Mutating an antibody Fv against archaeal ribosomal protein eL18

The starting design was an antibody Fv that sat across a largely helical face of archaeal eL18, a protein of the large ribosomal subunit, with both of its chains in contact. All structures and binding effects described here were predicted by computation, and none was measured in a laboratory.

Target sequence: MTRRNDKSNPRLAELIRLLKQTSRENEVEIWSDIASRLEKSRKNYAEVNVSKINRYAQEGETLIVPGKVLGSGVVEAGVTVAALSFSDAAVSKITEAKGQCISIEQLLSQNPKGSRTRILR

Starting Fv: VH: EVQLVQSGAEVKKPGSSVKVSCKASGYTFRYAIIHWVRQAPGQGLEWIGEIFPGINYGKYNQKFKDRATLTVDKSTSTAYMELSSLRSEDTAVYYCARAGPDTLPFVFAVWGQGTLVTVSS VL: DIQMTQSPSSVSASVGDRVTITCKASQSVYIYRAWYQQKPGKSPKLLIYKGGTLASGVPSRFSDSGSGTDFTLTISSLQPEDFATYFCQQLNIDSSTFGGGTKVEIK

Predicted structure:
Amino acid sequence: MTRRNDKSNPRLAELIRLLKQTSRENEVEIWSDIASRLEKSRKNYAEVNVSKINRYAQEGETLIVPGKVLGSGVVEAGVTVAALSFSDAAVSKITEAKGQCISIEQLLSQNPKGSRTRILR
Amino acid sequence: EVQLVQSGAEVKKPGSSVKVSCKASGYTFRYAIIHWVRQAPGQGLEWIGEIFPGINYGKYNQKFKDRATLTVDKSTSTAYMELSSLRSEDTAVYYCARAGPDTLPFVFAVWGQGTLVTVSS
Amino acid sequence: DIQMTQSPSSVSASVGDRVTITCKASQSVYIYRAWYQQKPGKSPKLLIYKGGTLASGVPSRFSDSGSGTDFTLTISSLQPEDFATYFCQQLNIDSSTFGGGTKVEIK
């Protein structure tokens, strides 16, 4: 009937909607790809350790994890990583390596054209 | 051109609630994160939380999570901060601020003029 | 939470003096930090972010230096308009915290 405005509003459903809108507005397929991955069951979301981030990091590139970043392993590359969530250990290790942790929402806000971004899962 | 204009000063009794508004102009409201910060008289700055208007999703300083509620009205480009169960120590100037225009979404480049909330018997 | 300890709480200085203000973070923030200036009755104004980038219109006498845990705002030659309170800020995906502030006063 009416939509309630509270702290428990479904973040994910609204994010998927915004990703699709941003993909259309900027004519960029990466956001629709991420939206498709997030529309699937949460059991299929990515869980990526910092060691994999280290292996795939490239200078000037933002890695997008459609899921959670975990803190197992070593990261020495200073890379920006966007995700739905991060473990505390992941945030600490990425920052110590001179990288940055941001949310997918924050990445959309900063870079709606998707320049120099890549999905890692 | 980017402006954040806040509602006027308020005087409140302990135990009541206050809702401060922040009307944004000069940019695309749905894409920029709005932060809320307060400053008690003669004191420093304290981050309350943030809201991403595009998905109506907020993050809160742990200190405030049980009493603060951040909302937006996209049709009027207005953000709101509601603080409940007011105490005398909640007397402060409350600011809204916009996340920065560059790659760091946590940089407060544009500030509202502030709203004095006084909590007294 | 990353705690931010700012010192000193106040500085008395004359026009032309070099002024330094220090922040210490409980864990490394790398370059993800900012400095703000606030004059009485006014909103804070962004000065420096990203460990050294000057905000638009901020004069080059303002600079940031140091490490991810210990960093300093320097005003190389204090001007009359620089008498204000200064705050450091750490920037984090989960939260933001400010230093306690440093009031720069005329001697």

Antibody residues carry H: or L: for the heavy or light chain, and residues without a prefix belong to the target. Numbering runs sequentially along each chain and follows no antibody scheme.

The first two heavy-chain loops covered the helix running from R11 to E25 and the neighboring helix around E105 and S109, while CDR-H3 met Q106 and Q110. On the light chain, CDR-L1 lay along K98 to Q100, and CDR-L3 rested on F86 and the strand from C101 to S103. Like charges sat close together at H:K74 and R17, and at L:D94 and D88. Each step was made on, and compared with, the working design, meaning the best one up to that point.

Step 1 was H:I33L+H:Y57F. H:I33 in CDR-H1 had rested against Q106, and H:Y57 in CDR-H2 against R11. The pair was predicted to be beneficial and entered the working design. The leucine kept the Q106 contact, and the phenylalanine touched S8 as well as R11. Both mutations preserved the general character of the side chain, so a better local fit is plausible, though neither can be credited alone.

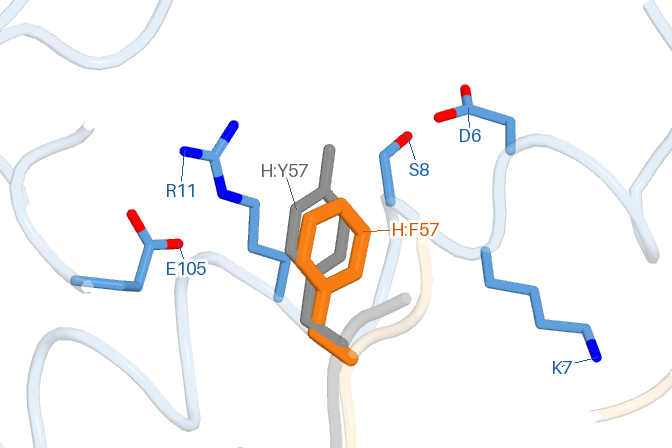
H:Y57F is shown near S8 and R11, with the old side chain in gray, the new one in orange and target residues in blue. Here and below, any dashes link polar atoms that lie close in one sampled model; some don't hold up in repeat predictions, and the text doesn't count them.

Step 2 combined H:I55V+L:I93T. H:I55 in CDR-H2 had sat between the helices, against E14, L18 and E105, while L:I93 in CDR-L3 had covered F86, C101, I102 and S103. The calculation strongly disfavored the variant, and it was dropped. It had no reliable binding pose, so new contacts could not be assigned. Both replacements are smaller and threonine is also polar, which may have cost nonpolar packing at either site.

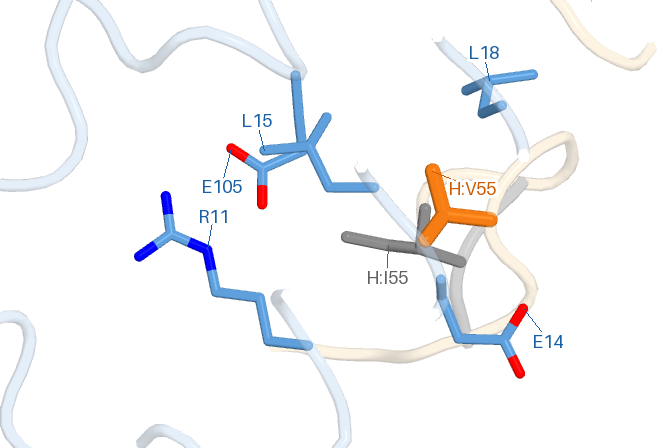
H:I55V is shown among R11, E14, L15, L18 and E105.

Step 3 made the single mutation L:Y30L, at a CDR-L1 tyrosine that had lain against K98. This was predicted to destabilize the complex greatly, and the Fv could no longer be placed with confidence. An aromatic ring offers a flat surface to a lysine's carbon chain and can attract its charge, a role that leucine probably filled poorly.

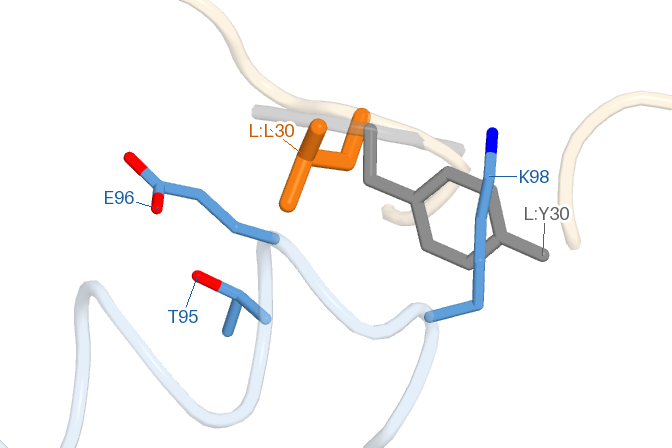
L:Y30L is shown with T95, E96 and K98.

Step 4 introduced H:P105D in CDR-H3, where the proline had contacted Q106 and Q110. The modelled interaction got stronger, and the mutation was carried forward. The aspartate itself only grazed Q100. The gains appeared next door, where H:L104 formed a backbone hydrogen bond to Q100 and settled against I102 and Q110. Removing the proline's backbone constraint may have let the loop rearrange.

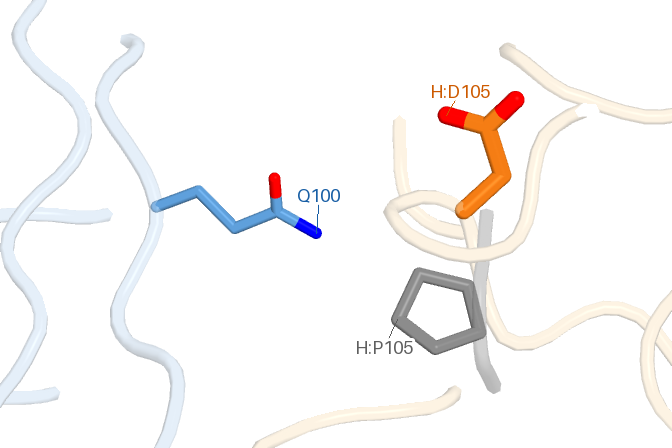
H:P105D is shown near Q100, with the old binder overlaid on the new pose.

Step 5 was H:F57Y+L:N92L. H:F57 had been in contact with R11, and L:N92 in CDR-L3 had just reached V91. The combination was predicted to be strongly deleterious and gave no dependable pose. Since the starting design had accommodated tyrosine at H:57, the light-chain leucine was the likelier cause, although this step did not separate them.

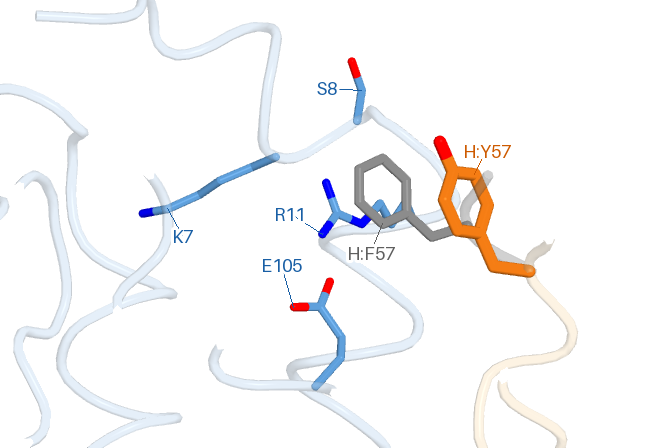
H:F57Y is shown beside K7, S8, R11 and E105.

Step 6 put two glycines into CDR-H3, H:D102G+H:L104G. H:D102 had made no consistent contact, whereas H:L104 had held the backbone hydrogen bond to Q100 and the packing against I102 and Q110. The calculation favored the pair, and both joined the working design. Neither glycine engaged the target steadily, but H:Y31 in CDR-H1 gained contact with L18. A less bulky, more flexible loop may have let the heavy chain seat differently. The contacts alone do not explain why this outweighed the losses.

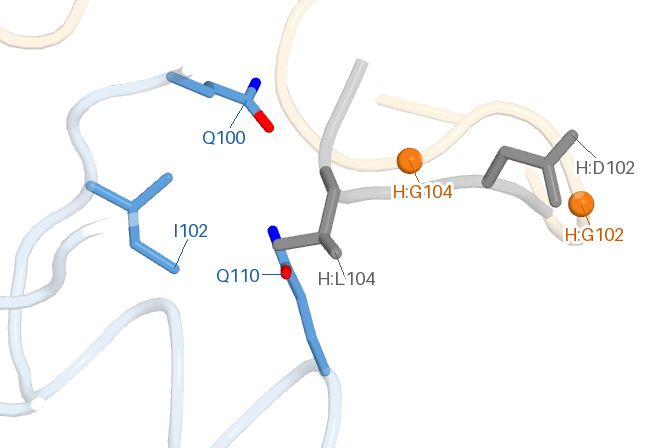
H:D102G+H:L104G is shown with Q100, I102 and Q110.

Step 7 changed CDR-H1 with H:R30Y+H:Y31S. H:R30 had formed a salt bridge with E25. H:Y31 had lain against L18 and S109, with a hydrogen bond to T22 and a backbone hydrogen bond to S109. The modelled interaction got weaker, so the working design stood. The new tyrosine found no steady partner, and the serine kept only the backbone bond. In CDR-H2, H:G54 lost its backbone hydrogen bond to R17 and H:I55 lost contact with L15, suggesting that the hold on this whole helix had loosened.

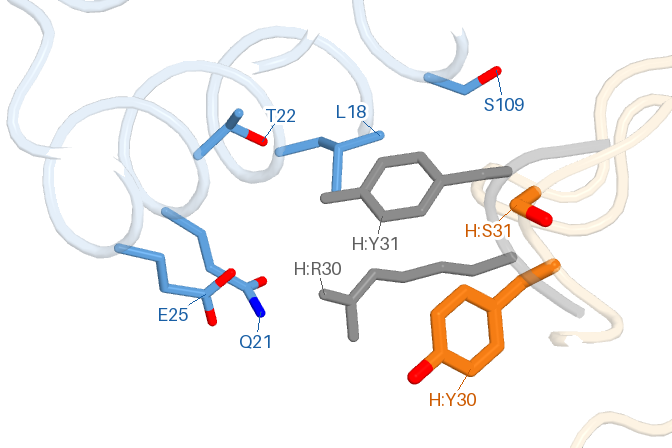
H:R30Y+H:Y31S is shown with L18, Q21, T22, E25 and S109.

Step 8 was H:D105P+L:L91Y. By then H:D105 made only glancing contact with Q106, S109 and Q110, and L:L91 in CDR-L3 had no steady contact. The pair was strongly disfavored by the calculation, with no trustworthy pose to inspect. Restoring proline could have stiffened CDR-H3, or the larger tyrosine could have disturbed CDR-L3.

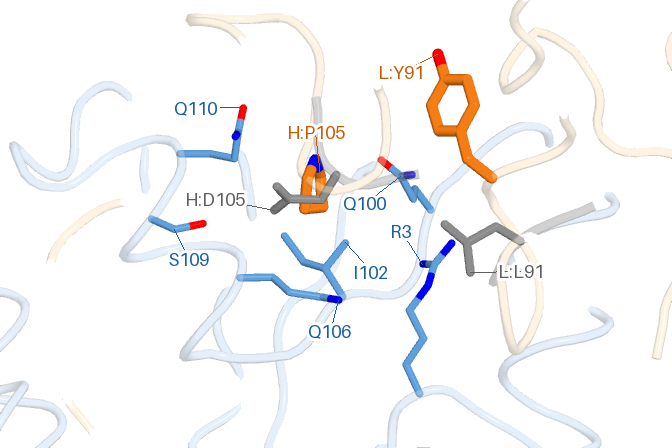
H:D105P+L:L91Y is shown with Q100, I102, Q106, S109 and Q110.

Step 9 made L:L91Y alone, replacing the same noncontacting leucine. It was predicted to be strongly deleterious, and again the pose was uncertain. The tyrosine was therefore enough to cause a loss like that of step 8 without the proline. L:L91 probably helps support the binding loops from within the Fv, where a larger ring may not fit.

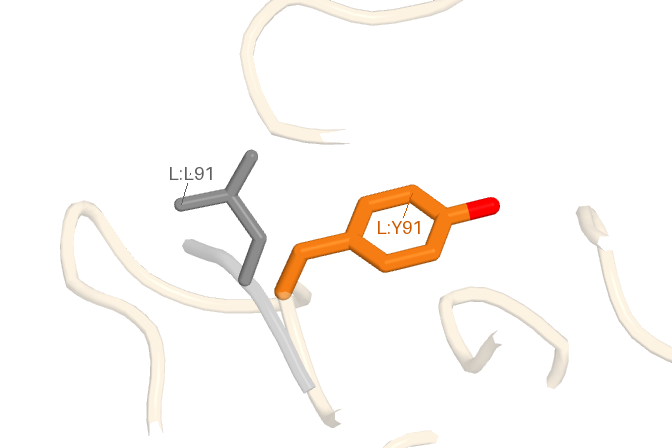
L:L91Y is overlaid on the earlier pose, with no target residue close enough to draw.

Step 10 paired H:R30I+H:T103L. The arginine had been bridged to E25, while the CDR-H3 threonine had no regular partner on the target. The result was predicted to be neutral, and the working design was kept. The isoleucine made no steady contact and H:Y31 lost its hydrogen bond to T22, but the leucine reached Q110 and framework residue H:K74 gained a salt bridge with E14. These changes may have offset one another, and the E25 bridge was evidently dispensable in this combination.

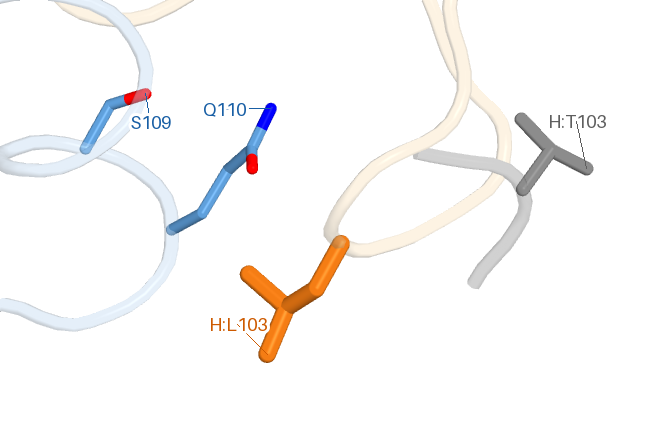
H:T103L is shown near S109 and Q110, with the old binder overlaid on the new pose.

Step 11 was L:A55G+L:N92L. L:A55 in CDR-L2 had no lasting contact with the target, and L:N92 now rested against V91. The modelled interaction got much weaker, and no convincing pose emerged. The leucine was shared with step 5, which suggests that L:92 needs the shape or polarity of asparagine despite its nonpolar neighbor. It was never tested alone, however.

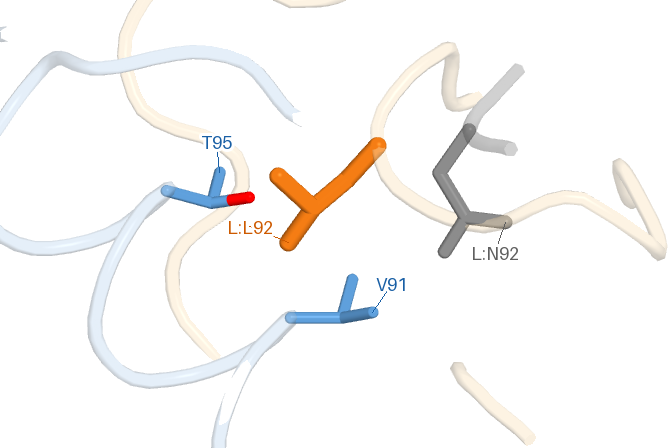
L:N92L is overlaid on the earlier pose beside V91 and T95.

Step 12 replaced two tyrosines, H:Y31H+L:Y32Q. H:Y31 had linked L18, T22 and S109. L:Y32 in CDR-L1 had covered G99 and Q100 and made a hydrogen bond to the G99 backbone. The mutations were predicted to destabilize the complex severely. The pose shifted, leaving the histidine just brushing E25, L108 and S109, and the glutamine touching only Q100. H:I55 also lost L15. A new contact between L:I31 and Q100, and the separation of L:D94 from D88, did not compensate. The smaller side chains probably could not combine packing and hydrogen bonding as the tyrosines had.

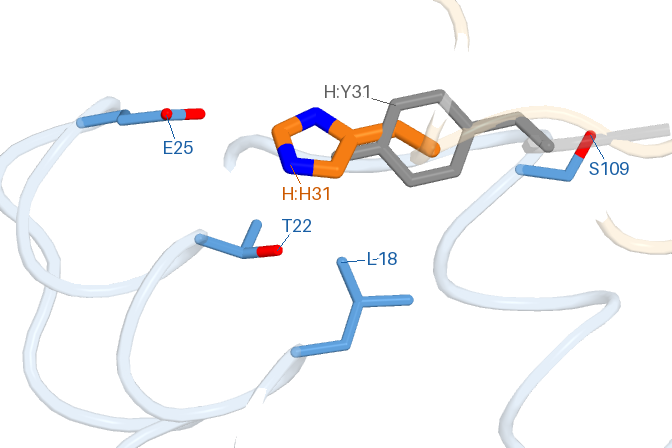
H:Y31H is shown with L18, T22, E25 and S109.

Step 13 altered adjacent CDR-L3 residues with L:N92W+L:I93L. The asparagine had contacted V91, and the isoleucine F86 and C101 to S103. The calculation disfavored this by a wide margin and could not settle on a reliable pose. Tryptophan may have been too bulky, or leucine's different branching may have spoiled the fit against the strand.

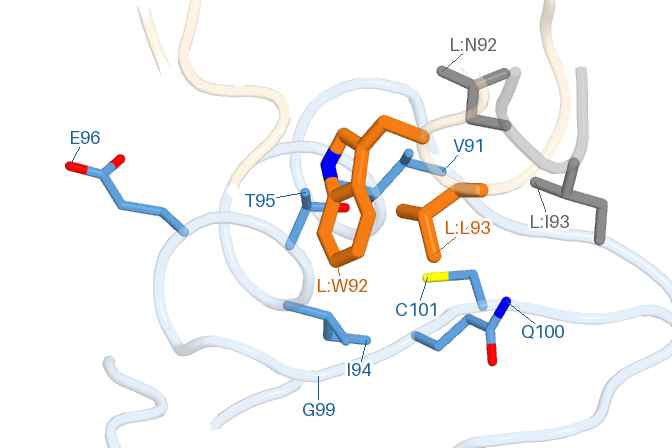
L:N92W+L:I93L is overlaid on the earlier pose near V91, T95, Q100 and C101.

Step 14 was H:F52H+L:S28N. H:F52 in CDR-H2 had lain across E105 and S109, while L:S28 in CDR-L1 had only skimmed T95 and E96. The variant was predicted to be strongly deleterious, and its placement was uncertain. Exchanging the well-packed phenyl ring for a smaller, polar one seems the likelier cause, but the asparagine cannot be excluded.

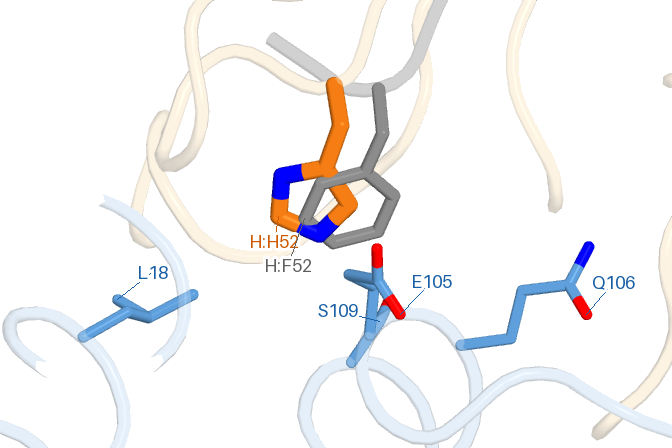
H:F52H is shown among L18, E105, Q106 and S109.

Step 15 combined H:F52K+L:I93N, replacing the ring over E105 and S109 and the isoleucine against F86 and the strand. The modelled interaction got far weaker, with no dependable pose. Lysine might in principle pair with E105, but both mutations put polar groups at packing sites, where shedding water probably cost more than any new bond returned.

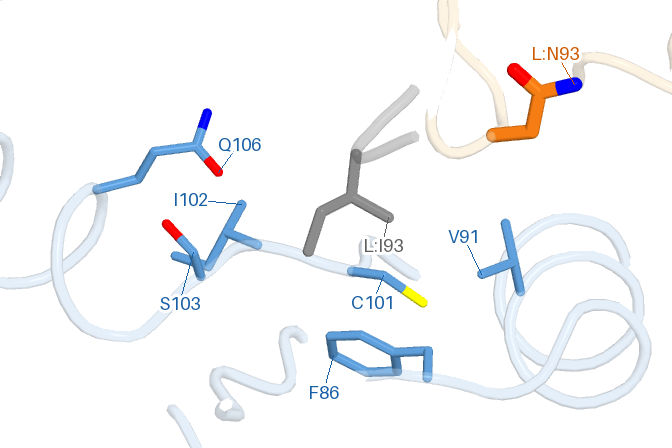
L:I93N is overlaid on the earlier pose with F86, C101, I102 and S103.

The best design overall was the one reached in step 6, carrying H:I33L+H:Y57F+H:D102G+H:L104G+H:P105D with an unchanged light chain. The calculation strongly favored it over the start, and its interface was predicted with confidence.

Final Fv: VH: EVQLVQSGAEVKKPGSSVKVSCKASGYTFRYALIHWVRQAPGQGLEWIGEIFPGINFGKYNQKFKDRATLTVDKSTSTAYMELSSLRSEDTAVYYCARAGPGTGDFVFAVWGQGTLVTVSS VL: DIQMTQSPSSVSASVGDRVTITCKASQSVYIYRAWYQQKPGKSPKLLIYKGGTLASGVPSRFSDSGSGTDFTLTISSLQPEDFATYFCQQLNIDSSTFGGGTKVEIK

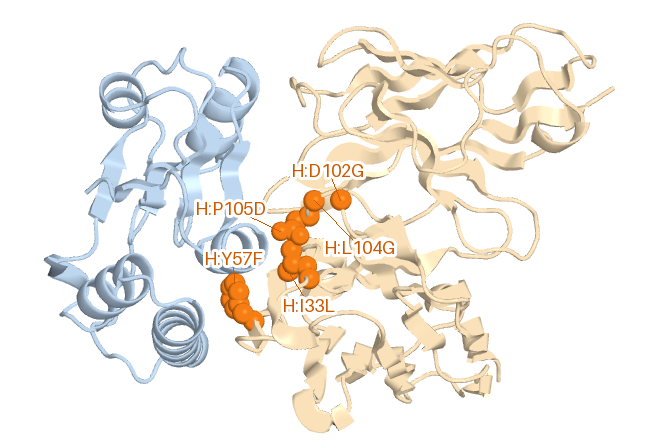
The whole final complex is shown with the target in pale blue, the binder in pale orange and the side chains that differ from the start as orange spheres.

Against the helices of this target, the predictions favor aromatic and branched nonpolar side chains: tyrosine at H:31 against L18, T22 and S109, phenylalanine at H:52 over E105 and S109, and isoleucine at H:55 among E14, L15, L18 and E105. Leucine at H:33 on Q106 and phenylalanine at H:57 on R11 were favored together. The salt bridge from H:R30 to E25 appears tradable for other contacts. In CDR-H3, the predictions prefer aspartate to proline at H:105 and favor the glycine pair at H:102 and H:104, even though the loop then makes little direct contact.

On the light-chain side, they favor tyrosine at L:30 against K98, tyrosine at L:32 on G99 and Q100, asparagine at L:92 beside V91, and isoleucine at L:93 on F86 and the strand, with leucine retained at L:91. The clearest mutations to avoid are L:Y30L and L:L91Y, each strongly disfavored alone. With less certainty, since the evidence comes from paired mutations, the predictions also argue against enlarging L:N92, shrinking the main packing residues or making them more polar.